A tryptophan set between an isoleucine and a proline is the most distinctive residue of the site studied here, where histidine-bearing strands and loops lie near the end of the target chain. The target is a multicopper oxidase domain-containing protein from Clostridium, possibly a single domain of it, and the binder is an antibody Fv. All structures and effects on binding described here are computed, and none has been measured.

Target sequence: MTKVTYNLTFKMPHFNFFTMNGKCYPSTDPLEVCYGDTVKVRFCNIQIHHHPIHLHGHQFKVVGADGFPIRKETQIYKNTILVASEETWAIEFIAKNPGIWPMHCHMPHHVTNNAAPGVGGMFTTVNYIDK

Starting design: VH: EVQLQESGPSLVKPSQTLSLTCSVTGDSITNDFWSWIRKFPGNKLEYMGYIALEGFFFYHPSLKSRISITRDTSKNQYYLQLNSVTTEDTATYYCASTNKLVWGAGTTVTVSS VL: DIVLTQSPATLSVTPGDSVSLSCRASQSSRALRHWYQQKSHESPRLLIKYLSTLESGIPSRFSGSGSGTDFTLSINSVETEDFGMYFCQQNYPQGLTFGGGTKLEIK

The two are predicted to dock like this:
Amino acid sequence: MTKVTYNLTFKMPHFNFFTMNGKCYPSTDPLEVCYGDTVKVRFCNIQIHHHPIHLHGHQFKVVGADGFPIRKETQIYKNTILVASEETWAIEFIAKNPGIWPMHCHMPHHVTNNAAPGVGGMFTTVNYIDK
Amino acid sequence: EVQLQESGPSLVKPSQTLSLTCSVTGDSITNDFWSWIRKFPGNKLEYMGYIALEGFFFYHPSLKSRISITRDTSKNQYYLQLNSVTTEDTATYYCASTNKLVWGAGTTVTVSS
Amino acid sequence: DIVLTQSPATLSVTPGDSVSLSCRASQSSRALRHWYQQKSHESPRLLIKYLSTLESGIPSRFSGSGSGTDFTLSINSVETEDFGMYFCQQNYPQGLTFGGGTKLEIK
């Protein structure tokens, strides 16, 4: 019922540090959602790398490209969207699968902290919370 | 129905590596966050870390230098290695699913000479 | 990290009594809370998920409630099968947080 909006800006402030809103996992902020929410996520890629963004546990509609709405009749469901350098995209999904679900860049090197072992970088989660 | 079963040695000597296996049935280990949790004498529970989905893993900072969590997707198993154990690592070790909220029965490991 | 403090540590009751077990978080959050029962030599058994949702197969005498920092598991008319340990849990992306447990025992 409730609509929530998240903005994720992709940037690399230092060589080999890939961030969401300037943070690397585990410091990235989760996308907190309540069951039944309509969740909109806007991606803004201001770095030179292209980022295939993958969402677990949900499928989403692609609802906008570079600030322009995509017609409802042409919107398709996906679980991954490529956000190329200098592009913006918007997606929308319904929060109907309680749990904790990653949203991350599908390039393995981009989900590390300076190539250290373990998950880092452009990784966050969709977290279901209490109303 | 998802089931988890821990296996491994019940006795490990100090300074050695503790190695445990979690066997999962009823779901693929690529579909969740799969955790290791231990319960100390006195019933205190400690979260140790996870392996998840495409192979993402995270270790609790208190164990970071000593812990390794790995898996074999073809066997639907995941593993705990804890290096350089001391008697303070004596505990019952559980594997658990984060989103399914299911635990194994636990396996008790004693660290003693 | 958020610390979950359960009280009392031990609760002695007679079958038929109604009881409430407390779980208090060190910080307010909207993170979902879960409650488990653990009997000797058994795995933890999920009772309540997502703050107040009763897990399938769990008797309706169990209920969960709370908000902010204060969370409660209630057992209406304790039965002999209910004695054991009870743990609260909070899920968050960087790990799980557990309470210290409450032992429910026969008076």

Numbering is sequential along each chain, and binder residues are called heavy or light. At the start, heavy CDR-H2 meets target H56, H104 and H106, heavy F33 and N99 lie against the target's I100–W101–P102 stretch, and light CDR-L1 follows target Y128 to D130. Each mutant is made from and compared with the template, the best design so far.

The first mutant combines heavy F to Y at position 33, heavy W to R at 34 and light Y to T at 92, and is predicted to boost binding. Heavy Y33 keeps the ring against target I100 and P102, while the other two positions make little or no contact. Elsewhere, light R33 gains a salt bridge to target D130 and heavy E54 a hydrogen bond to H104, although heavy Y50 loses its bond to Y25. No single change can take the credit, and all three enter the template.

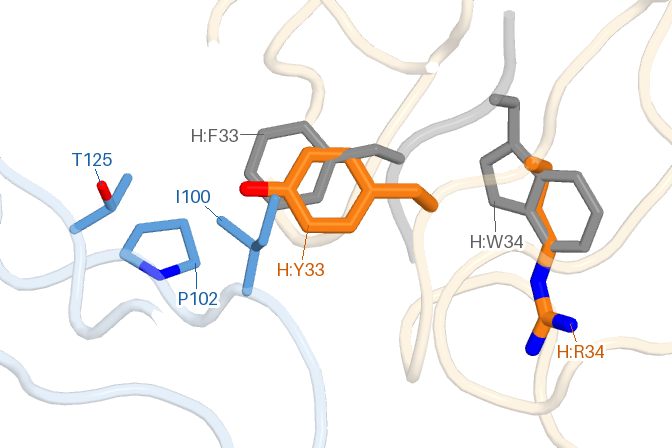
Heavy F to Y at 33 and W to R at 34 near target I100, P102 and T125, with old side chains gray, new ones orange and target residues blue. These views use one predicted model apiece and draw its polar contacts as dashes; the text goes by what most predictions agree on, which may be fewer bonds.

With heavy E to T at 54, heavy F to M at 56 and light L to Y at 32, predicted binding is sharply reduced. Heavy T54 gives up the glutamate's hydrogen bonds to target H56, H104 and H106, and heavy M56 retains only V119 of the surface the ring covered. These losses probably outweigh a new bond from light Y32 to the target I129 backbone.

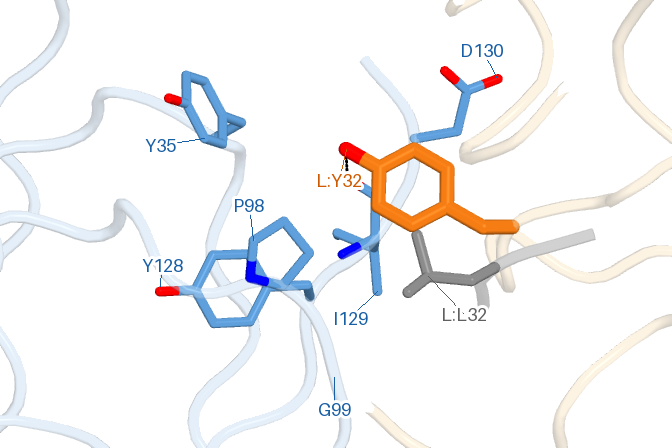
Light L to Y at 32 beside target Y128, I129 and D130.

Changing heavy Y to D at 33 and light R to Y at 30 is predicted to diminish binding greatly. The complex can no longer be modelled reliably. A carboxylate plausibly suits nonpolar target I100 and P102 poorly, but the arginine beside target D130 is lost too.

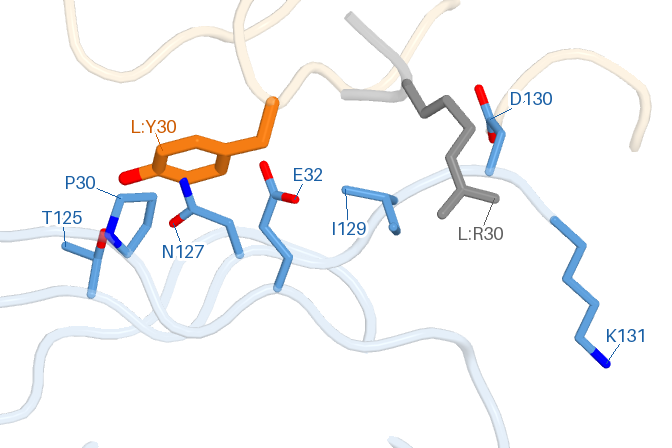
Light R to Y at 30, laid onto the template's pose, near target I129, D130 and K131.

Heavy T to N at 98, in CDR-H3, improves predicted binding and is carried forward. Neither residue holds a contact with the target, so the effect is presumably indirect. Light P93 gains target I100 and light Q94 bonds to Y25, while heavy Y33 loses I100 and heavy F56 loses P102.

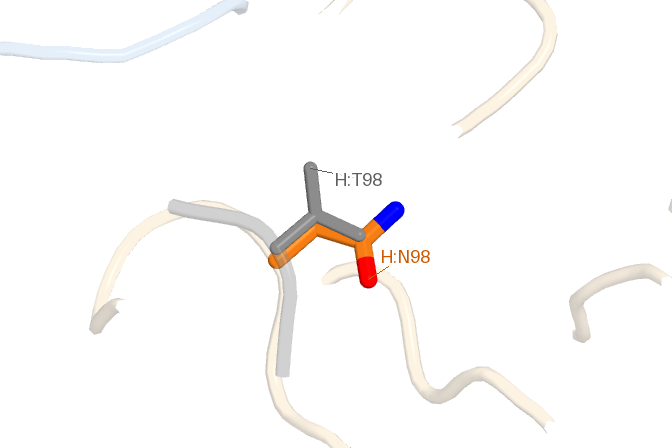
Heavy T to N at 98, with no target residue close enough to draw.

Predicted binding falls steeply with light L to W at 32 and light Q to V at 94. The tryptophan still lies along target Y128 to D130 and adds a bond to the Y128 backbone, but valine cannot keep the glutamine's hydrogen bond to Y25. Light L51 and P93 also lose contacts, so the bulkier residue may displace its surroundings.

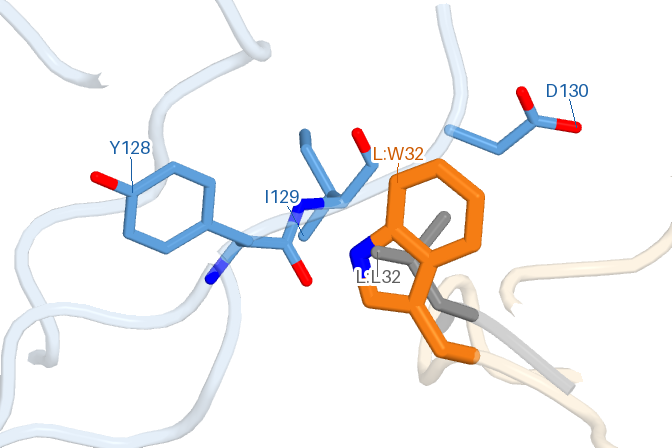
Light L to W at 32 beside target Y128, I129 and D130.

Heavy L to F at 53 with heavy F to K at 57 is predicted to boost binding, and this mutant becomes the template. Heavy F53 keeps target H56 and P102 and also reaches W101, and heavy Y33 regains I100. Heavy position 57 has no lasting contact before or after. The broader ring is a plausible cause, although it is not tested alone.

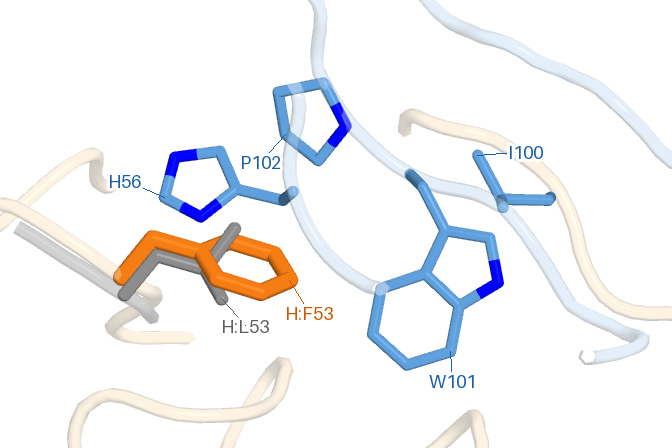
Heavy L to F at 53 against target H56, W101 and P102.

For heavy N to S at 31, F to T at 53 and N to D at 99, predicted binding is greatly reduced, and no dependable pose emerges. In the template, heavy N31 only grazes target W101, but heavy F53 rests against it, as does heavy N99, which also bonds to the I100 backbone. Aspartate lacks the amide hydrogens that may supply that bond.

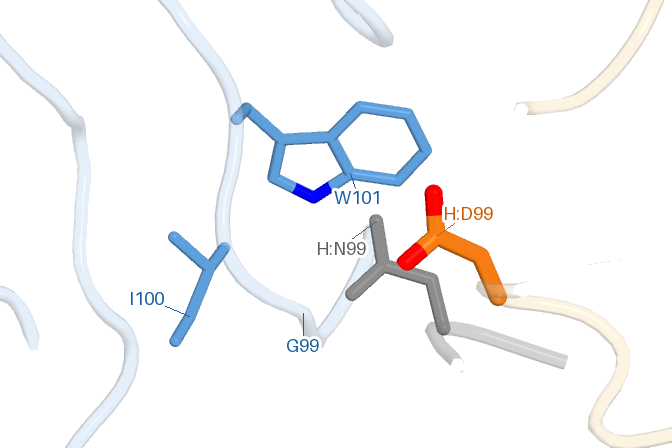
Heavy N to D at 99 near target G99, I100 and W101.

A mutant with heavy Y to L at 33, heavy F to Y at 53 and light P to A at 93 is predicted to bind far more weakly. Heavy Y53 preserves the ring's contacts and adds a bond to the target I100 backbone. However, heavy L33 and light A93 merely brush I100, and light Q94 releases Y25. Poorer coverage of the nonpolar patch is a likely explanation.

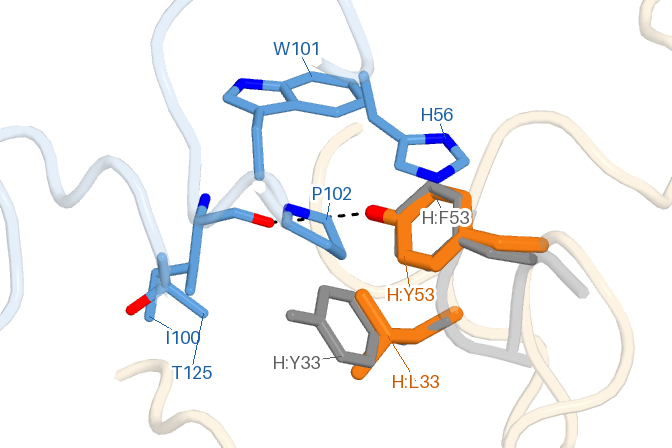
Heavy F to Y at 53 and Y to L at 33 around target H56, I100, W101 and P102.

Heavy N to L at 31 and N to M at 99 together diminish predicted binding severely, leaving the pose uncertain. Methionine cannot replace an amide's hydrogen bond to the target I100 backbone. Both mutants that replace heavy N99 fare badly, but both also alter heavy N31.

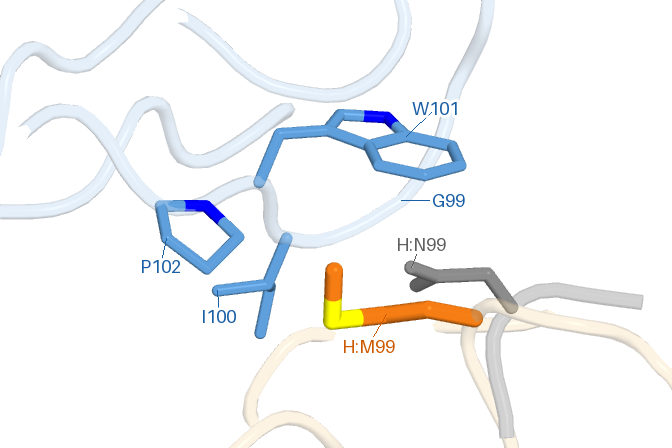
Heavy N to M at 99 near target G99, I100 and W101.

Predicted binding again drops sharply with heavy F to S at 53, light R to F at 30 and light L to V at 32. The model finds no convincing placement. The changes remove the ring beside target W101 and alter both CDR-L1 residues along Y128 to D130, perhaps loosening two parts of the interface at once.

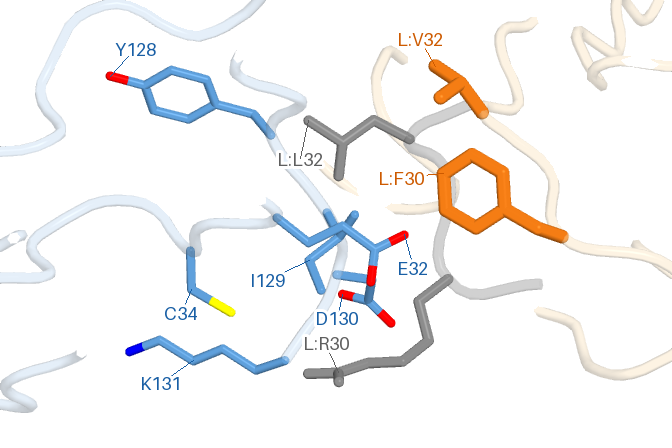
Light R to F at 30 and L to V at 32, laid onto the template's pose, near target Y128, I129 and D130.

Light L to Q at 51, in CDR-L2, leaves predicted binding essentially unchanged and is not adopted. Glutamine keeps the contact with target D130 and adds a hydrogen bond, which may only replace one the aspartate would make with water.

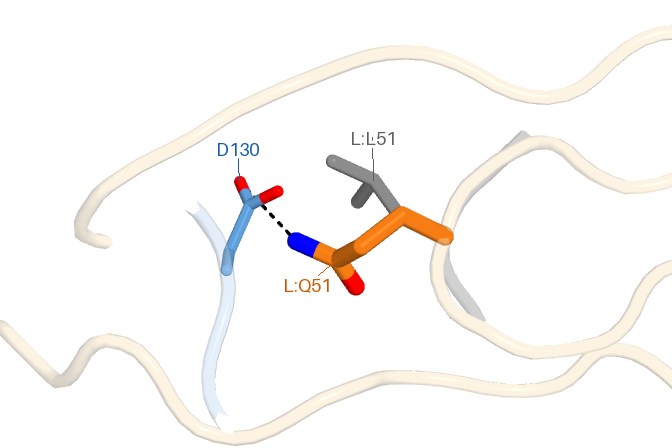
Light L to Q at 51 beside target D130.

The combination of heavy Y to I at 33, heavy F to H at 53 and light R to Y at 30 is predicted to diminish binding markedly. The Fv adopts a different pose, in which these positions lose their hold on target H56, I100 to P102, I129 and D130. The cause cannot be assigned to one change.

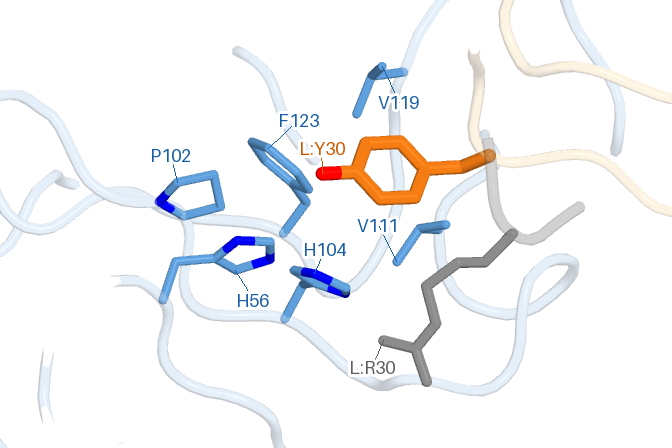
Light R to Y at 30, with the template laid onto the new pose, near target H56, P102, H104 and F123.

After light L to I at 32, predicted binding is about the same, and the template stands. Isoleucine keeps target Y128 and I129 but loses D130, while light P93 picks up T125. Either branched side chain seems adequate here.

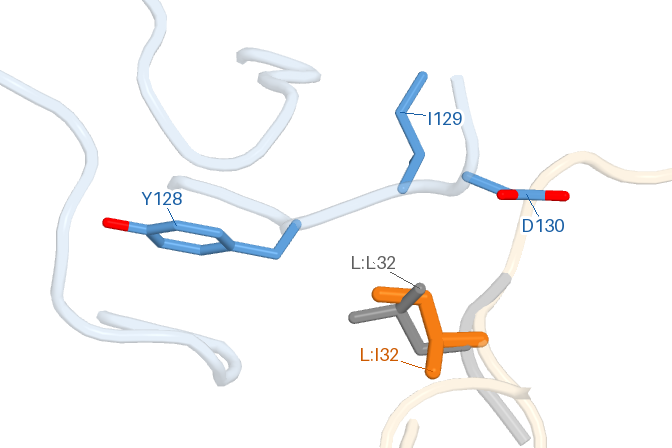
Light L to I at 32 beside target Y128, I129 and D130.

Light R to K at 30 likewise has little predicted effect and is set aside. Lysine retains the contact with target I129 and the main-chain hydrogen bond to D130, but lacks arginine's further bond to that backbone. A long, positive side chain appears to suffice.

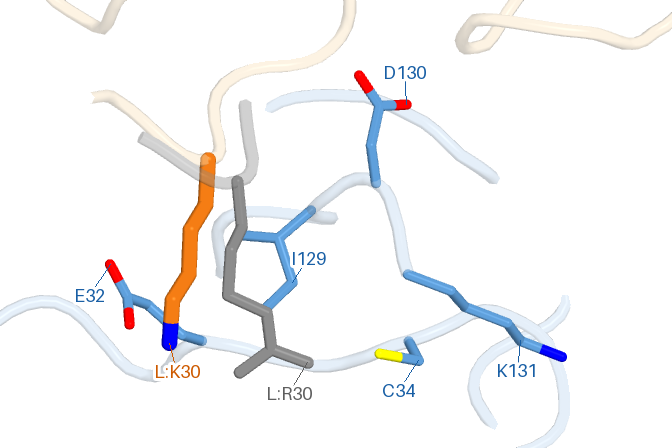
Light R to K at 30 near target I129, D130 and K131.

With heavy E to L at 54 and light N to Y at 91, predicted binding is reduced. Heavy L54 touches target H104 and H106 but cannot hydrogen-bond to H56 and H106 as glutamate does. Light Y91 gains target G99 and I100, while light Q94 loses Y25. The added packing apparently does not repay the lost polar contacts.

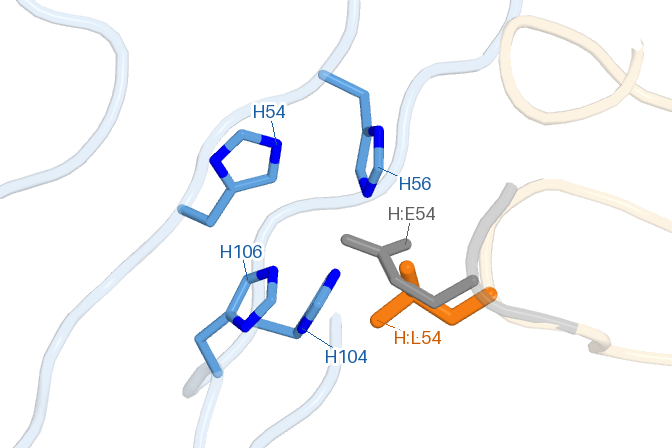
Heavy E to L at 54 among target H54, H56, H104 and H106.

Heavy Y to F at 33 with light T to H at 92 makes no appreciable difference to predicted binding, so the template is retained. Either ring covers target I100 and P102, suggesting that the hydroxyl is dispensable, and light position 92 still only skims I100. Light Q94 loses its bond to target Y25 as light P93 gains T125.

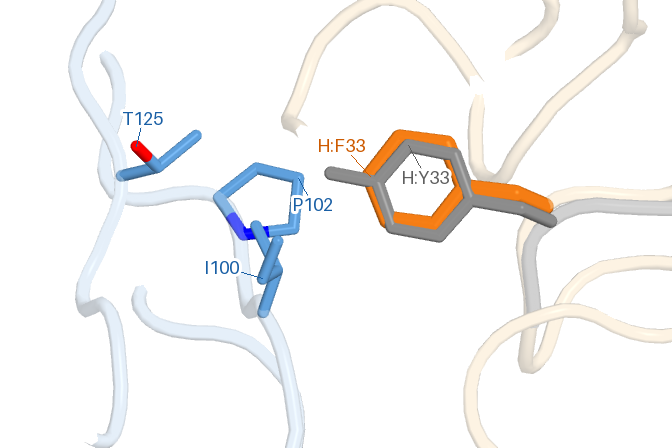
Heavy Y to F at 33 near target I100, P102 and T125.

The best design overall is the sixth mutant, which has a confidently modelled interface and is predicted to bind far better than the start. It carries heavy Y33, R34, F53, K57 and N98, and light T92.

Final design: VH: EVQLQESGPSLVKPSQTLSLTCSVTGDSITNDYRSWIRKFPGNKLEYMGYIAFEGFKFYHPSLKSRISITRDTSKNQYYLQLNSVTTEDTATYYCASNNKLVWGAGTTVTVSS VL: DIVLTQSPATLSVTPGDSVSLSCRASQSSRALRHWYQQKSHESPRLLIKYLSTLESGIPSRFSGSGSGTDFTLSINSVETEDFGMYFCQQNTPQGLTFGGGTKLEIK

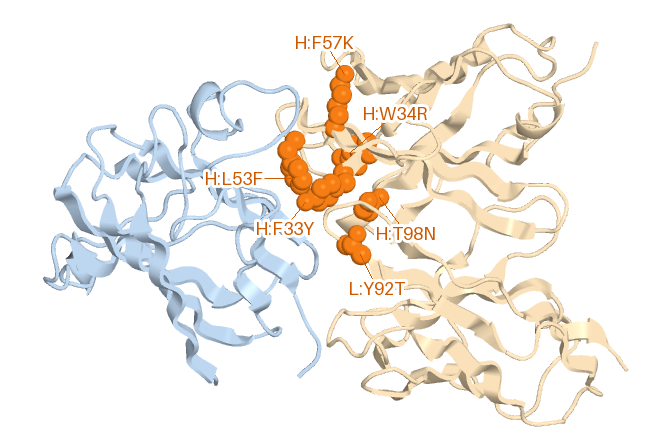
The final complex, with the target pale blue, the binder pale orange and side chains that differ from the start as orange spheres.

The predictions favor a binder that covers the target's I100–W101–P102 stretch with tyrosine or phenylalanine at heavy 33, phenylalanine at heavy 53 and proline at light 93, while asparagine at heavy 99 bonds to its backbone. At the target histidines they favor glutamate at heavy 54, with heavy F56 against H104, V119 and F123. Along target Y128 to D130, they favor arginine or lysine at light 30 and leucine or isoleucine at light 32. Light 51 and 92 appear more tolerant.

Best avoided are non-aromatic residues at heavy 33, small polar ones at heavy 53, replacement of heavy E54 or N99, and aromatics at light 30 or 32. These cautions come from mutants with several changes, so each remains an inference.